How does a small protein grip a surface where exposed backbone, hydrophobic side chains and charged groups lie side by side? Polar groups that give up water need new partners, while nonpolar ones need a close fit. This is the problem posed by a site on an exosome protein from a Candidatus Woesearchaeota archaeon.

The target sequence is: MKLAHAILITVFAKEEESLAAVKEGLVALLAFDNPENENIMIEQRIATGFNERRISIFSTKLSKERHTFQFIRRLIGLISKKDMARIRKELESRVDEECNFFLRFEKGPWNEGRKLVLTDSGECYHIRMSVAAFPAKREVALAVLRELL

The starting minibinder, 93 residues long, is: NDDDDEVEVEVEVELPSPNTLEVTILSLKRNGEPLPATAVAQLYSSTHIVIDVTINGEVYVFFFEIDKSKLGTRELERELARQLARMIRRALR

This is the structural model for those sequences.
């Protein structure tokens, strides 16, 4: 059963951070030890920040059913019970009219200790799931997520 | 001067919800000539924003940090609009 059409995972790195360490944190968040073996690409963009500082933005998109399913399953297993309860309580505010579901996890705890900590502010891993809703309506996406989470 | 174009830009920023940032390029002119421009914003968090501005087919990517204590204020929206306008002017010069 397909749960998501696509999942976009994004993290940024400031100039003073190790780009390699941040990229490794993104890879570690994925359900795959070696993304290259799955033909999963990590893309990099450069953004201009405050005082013209360079910001590196790393992202990857999962679109194959096996990839999205494995990522979701692993992510649910990593999320603490407390944070999962919060996600369920806030589900209405986390789904938009285009059936995108949003989650954010603190960058520091993940990069330093592989601990997922739910957040809505600060530096984070940003996850956008295009929920596989049939028909493609927000109410249907919410029903899918209520059964999944 | 011969290495700086005169750029006039007016930007409007609205934050109507925790996951939505709306950016409108109200006008953009380079040496008096209008340039087509659009913006698409993404909230990474309530305090971290990326705005992709497409000007005459070219994409510019800008990254912003905002003070959480100023969320929901009109001053924050005006400050973001001012900063984005400044960054656009610098990118086009």

Every structure here is a prediction, and every effect on binding is computed from those structures rather than measured. Each candidate alters the best binder so far, called the baseline, and its replacements are kept only if it improves on it.

What does an aromatic ring do in L43F, where the binder's strand residue Leu43 hydrogen-bonds through its backbone to target Arg104 and His126? The replacement is predicted to weaken binding. Phe43 keeps only the His126 bond, and binder Glu65 loses its salt bridge to target Lys14, suggesting that the bulkier side chain shifts the fit.

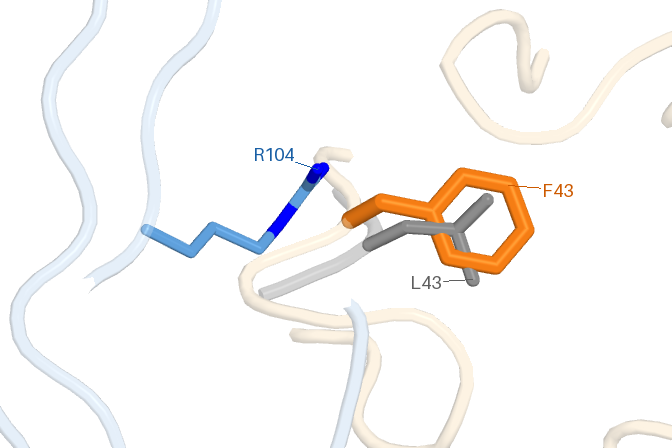
L43F beside target Arg104, with the old side chain in gray, the new one in orange and the target in blue. Only one of the repeated predictions is pictured each time, with dashes for its possible hydrogen bonds; a bond that most other predictions lack is treated as absent in the text.

What happens when N19L, Y44D and R90Q arrive together? The binder's loop residue Asn19 touches target Ser93, Phe102 and Arg104, its strand residue Tyr44 lies against target Thr10, Phe12, Ile57 and His126, and its helical Arg90 pairs with target Glu52. This candidate is expected to be a far weaker binder. It cannot be placed reliably on the target. Putting a charge where a ring was packed is a plausible cause, but the three effects cannot be separated.

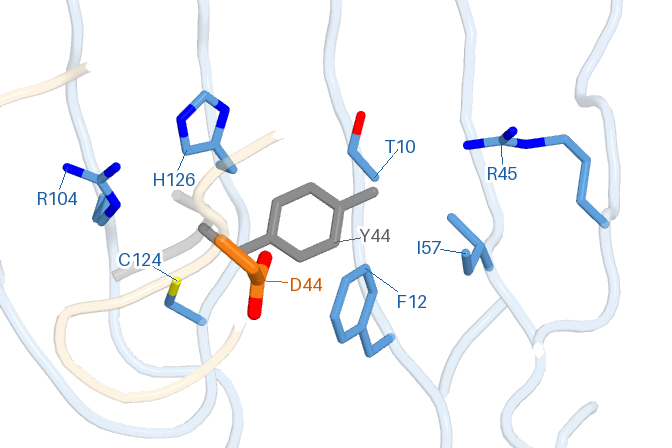
Y44D with target Thr10, Phe12, Arg45, Ile57, Arg104, Cys124 and His126.

How does N19W fare, given that binder Asn19 rests on target Phe102 and hydrogen-bonds to Arg104 and the Ser93 backbone? It is predicted to be harmless but no help, so the baseline stays. Trp19 keeps the Ser93 bond and spreads over target Ser93, Arg94, Phe102 and Arg104. The added packing may simply offset the lost hydrogen bond to Arg104.

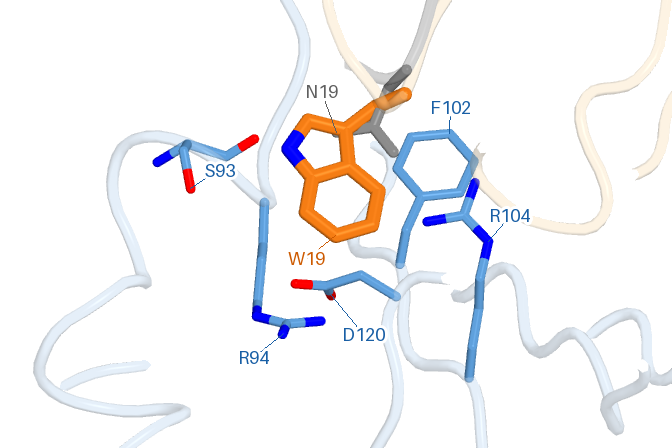
N19W with target Ser93, Arg94, Phe102, Arg104 and Asp120.

What about changing three strands with L43I, D52N and F63S? Binder Leu43 makes the backbone bonds already described, Asp52 forms a salt bridge with target Arg45, and Phe63 sits against target Phe12 and Ile55. The combination is predicted to be very harmful. No dependable bound arrangement emerges. Losing both a charge pair and a hydrophobic contact could explain this, though no single replacement can be blamed.

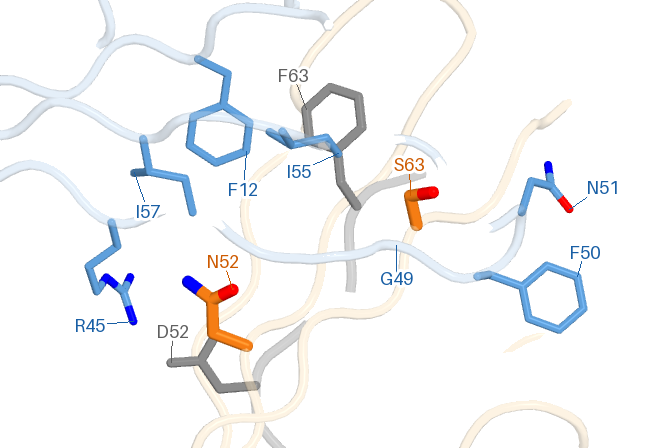
F63S and D52N amid target residues including Phe12, Arg45, Ile55 and Ile57.

Does a loop hydroxyl matter? S46A removes it from binder Ser46, which hydrogen-bonds to the backbone of target Asp120 through both side chain and backbone. The replacement is predicted to strengthen binding and enters the baseline. Ala46 keeps the backbone bond and nestles against target Ser121, perhaps because a methyl group is cheaper to take out of water than a hydroxyl.

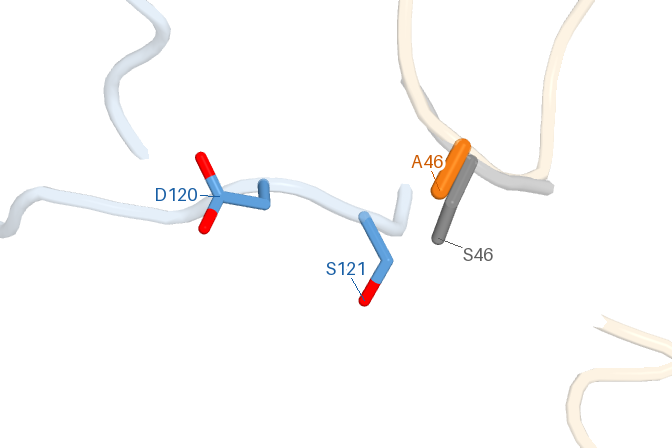
S46A with target Asp120 and Ser121.

What does an extra methylene do in D52E, at the binder's salt bridge with target Arg45? This candidate is expected to be a weaker binder. Glu52 still makes the bridge, and binder Gln42 gains a hydrogen bond to target His126, so the contacts do not explain the result. The longer chain may cost more to hold still.

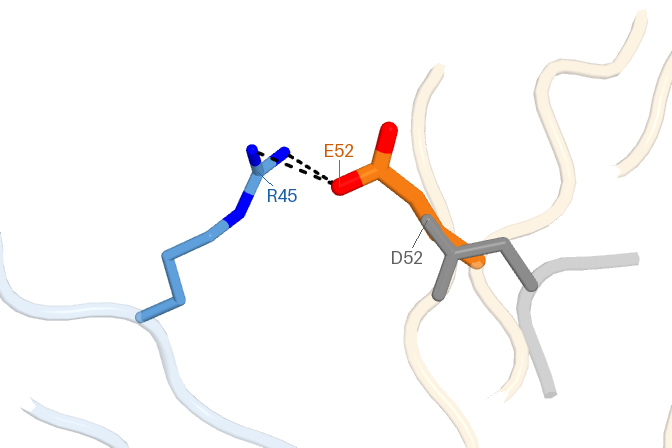
D52E with target Arg45.

And Y44F, which takes the hydroxyl from the binder ring now lying against target Thr10, Phe12 and His126? It is predicted to be helpful and joins Ala46 in the baseline. Phe44 adds contacts with target Val11 and Gly122, although binder Asn19 and Ala46 each lose a hydrogen bond. The ring probably settles more snugly in this setting.

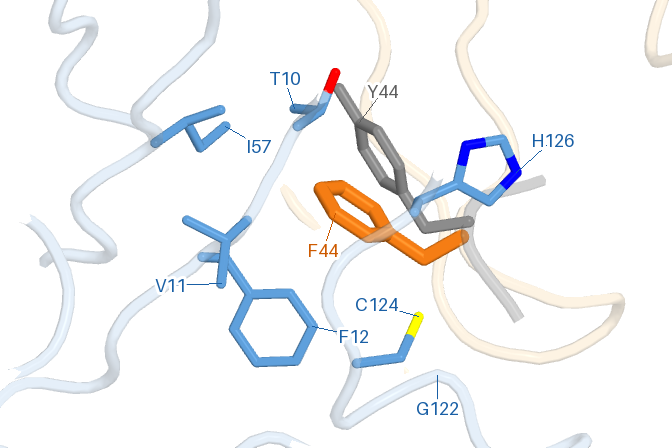
Y44F with target Thr10, Val11, Phe12, Ile57, Gly122, Cys124 and His126.

What follows from H48Q, V61T and F62I, all in binder strands? His48 leans on target Phe12 and Gly122, Val61 touches target Ala47 and pairs backbones with Thr48, and binder Phe62 only grazes those last two. The set is predicted to weaken binding greatly. Gln48 trades target Gly122 for Glu123, Thr61 adds a hydrogen bond to target Arg45, and Ile62 stays peripheral. This candidate alone cannot identify the cause.

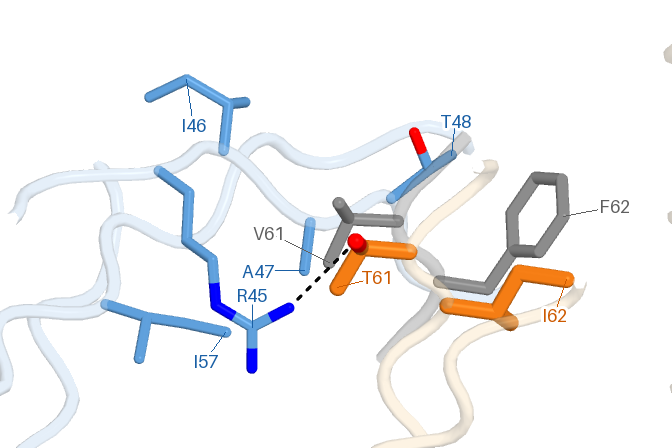
V61T and F62I with target Arg45, Ile46, Ala47, Thr48 and Ile57.

What, then, does H48Q do by itself, removing the binder's ring from target Phe12 and Gly122? It too is predicted to be very harmful, so it could account for the previous result. Gln48 again touches target Phe12 and Glu123, and binder Phe44 again leaves target Val11. A flat, rigid ring seems to fit here in a way that a flexible amide does not.

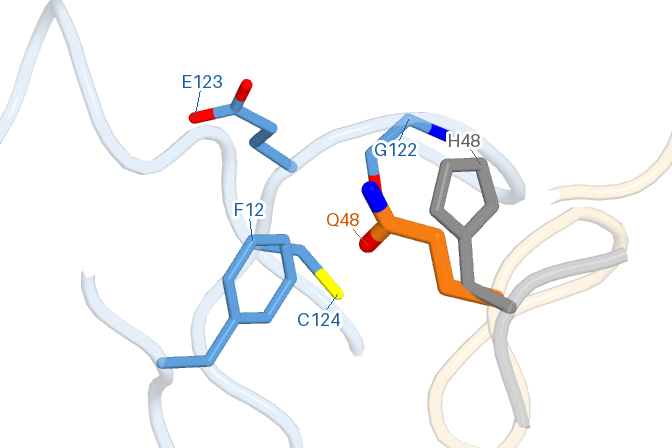
H48Q with target Phe12, Gly122, Glu123 and Cys124.

What is the effect of S45G, when the binder's strand residue Ser45 now only brushes target Arg104, Asp120, Ser121 and Gly122? The replacement is predicted to be harmful. Gly45 makes similarly faint contacts, minus Ser121, which explains little. Glycine's flexibility may loosen the strand.

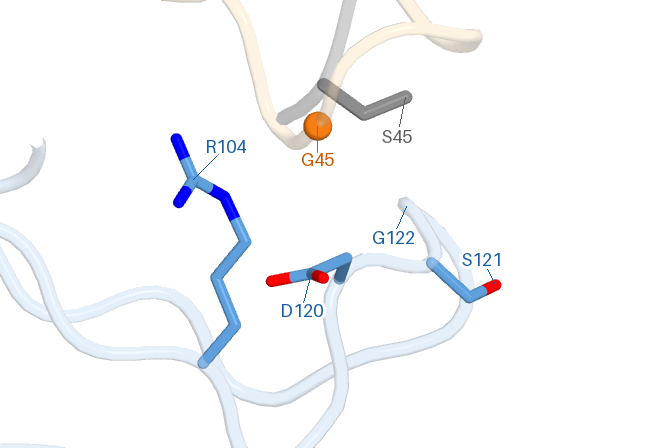
S45G with target Arg104, Asp120, Ser121 and Gly122.

How do F44Y, V61T and K68V behave together? Binder Phe44 contacts target Thr10, Val11, Phe12, Gly122 and His126, binder Val61 meets target Ala47 and Thr48, and the binder's loop residue Lys68 has no lasting partner on the target. This candidate is expected to be a stronger binder and becomes the baseline. The restored Tyr44 now hydrogen-bonds to the backbones of target Phe12 and Cys124, Thr61 bonds to target Arg45, and Val68 stays uninvolved. The new polar bonds may supply the gain, but no replacement is isolated, and tyrosine is not shown to beat phenylalanine by itself.

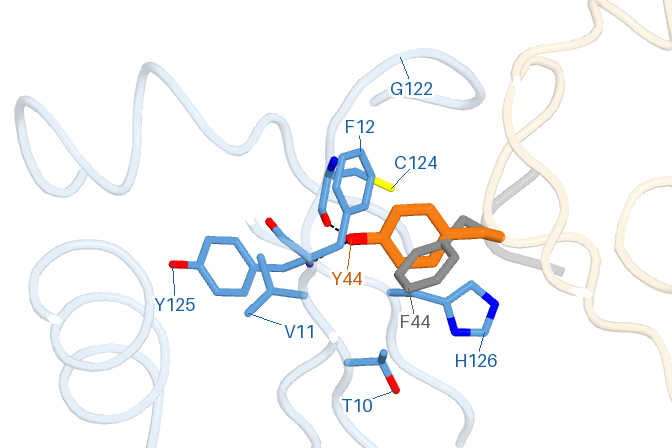
F44Y with target Thr10, Val11, Phe12, Gly122, Cys124, Tyr125 and His126.

What does more bulk do in A46L, where binder Ala46 touches target Ser121 and pairs backbones with Asp120? Binding is predicted to be about unchanged, so alanine stays. Leu46 keeps both interactions and also lies against Asp120. The loop apparently has room for a larger group without profiting from it.

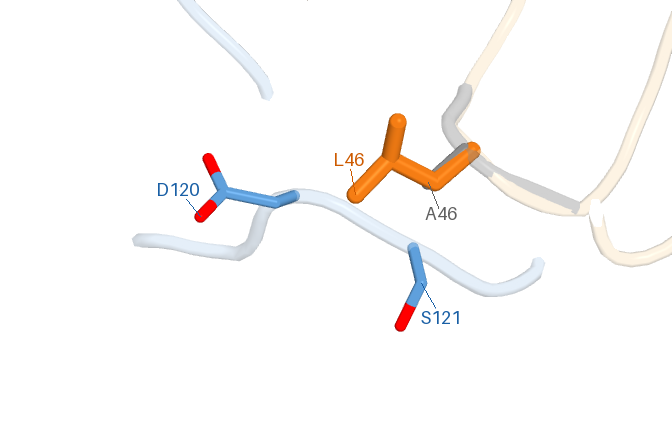
A46L with target Asp120 and Ser121.

Where do A46S, T47S and T61I lead? Binder Ala46 has the contacts just described, its loop neighbour Thr47 bonds to the backbone of target Gly122, and Thr61 bonds to target Arg45. The trio is predicted to be neutral and is not kept. Ser46 loses the packing against target Ser121, Ser47 preserves the Gly122 bond, and Ile61 meets Arg45 by packing instead. These positions look tolerant, though opposing effects could cancel.

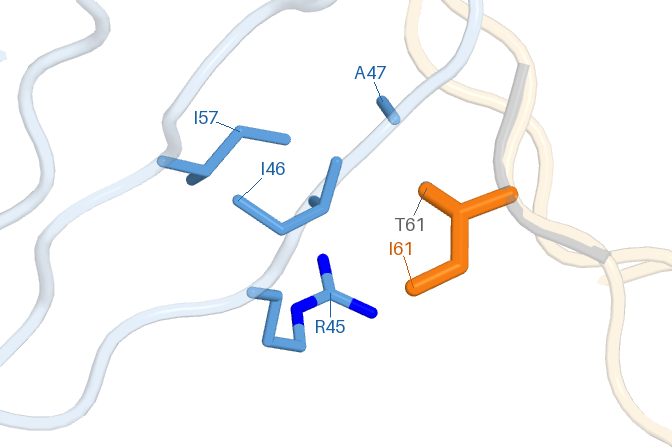
T61I with target Arg45, Ile46, Ala47 and Ile57.

What if F63N puts an amide where the binder's ring meets target Phe12 and Ile55? This is predicted to weaken binding sharply. Asn63 keeps its backbone pairing with target Thr48, still touches Ile55 and gains a bond to the Gly49 backbone, but it loses Phe12. Binder Tyr44 also loses its bonds to target Phe12 and Cys124. A new hydrogen bond seems poor compensation for aromatic packing.

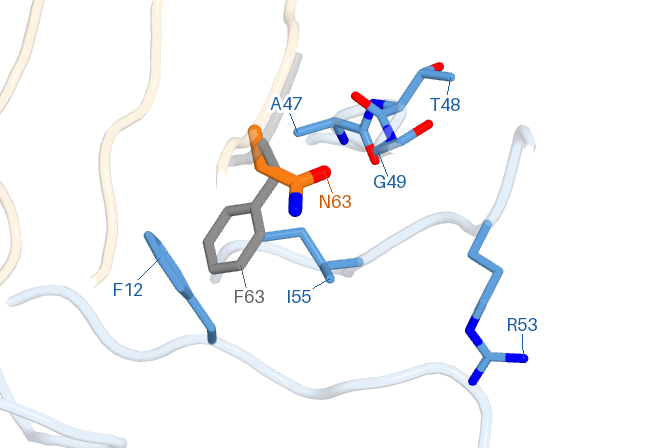
F63N with target Phe12, Ala47, Thr48, Gly49, Arg53 and Ile55.

And what if D52Q puts a neutral amide in place of the binder's acid paired with target Arg45? This candidate is expected to be a much weaker binder. Gln52 scarcely reaches Arg45, and binder Tyr44 again loses its bonds to target Phe12 and Cys124. Taken with D52E, this suggests that both charge and short length matter.

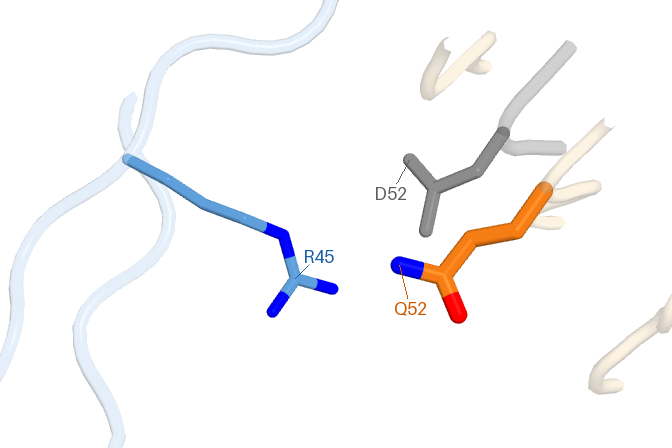
D52Q with target Arg45.

The best design overall carries S46A, V61T and K68V, with position 44 back to tyrosine. Its interface is modelled with confidence, and it is predicted to bind far more strongly than the start.

Its sequence is: NDDDDEVEVEVEVELPSPNTLEVTILSLKRNGEPLPATAVAQLYSATHIVIDVTINGEVYTFFFEIDVSKLGTRELERELARQLARMIRRALR

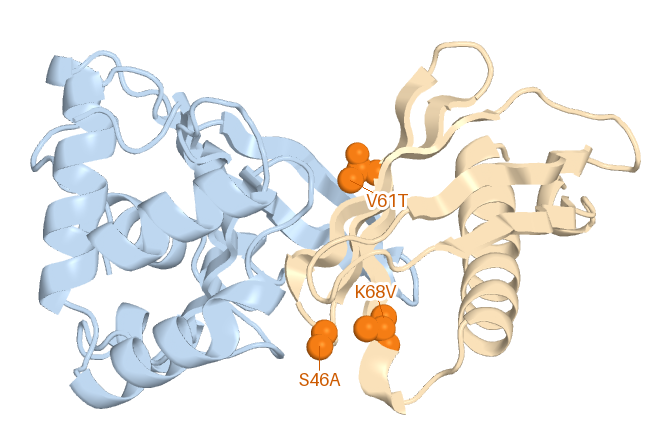
The whole final complex, with the target in pale blue, the binder in pale orange and the side chains that differ from the start as orange spheres.

So what does this target want? The predictions favor rings gathered around target Phe12: tyrosine or phenylalanine at binder position 44, histidine at 48 and phenylalanine at 63. They favor a short acid, binder Asp52, opposite target Arg45, and backbone pairing from binder positions 61 and 63 to target Thr48. Alanine is enough at binder position 46, threonine suits 61 in the combination kept, and extra bulk at 19 or 46 brings no expected gain. They argue most strongly against glutamine at binder position 48 or 52 and asparagine at 63, and also against glutamate at 52, phenylalanine at 43 and glycine at 45.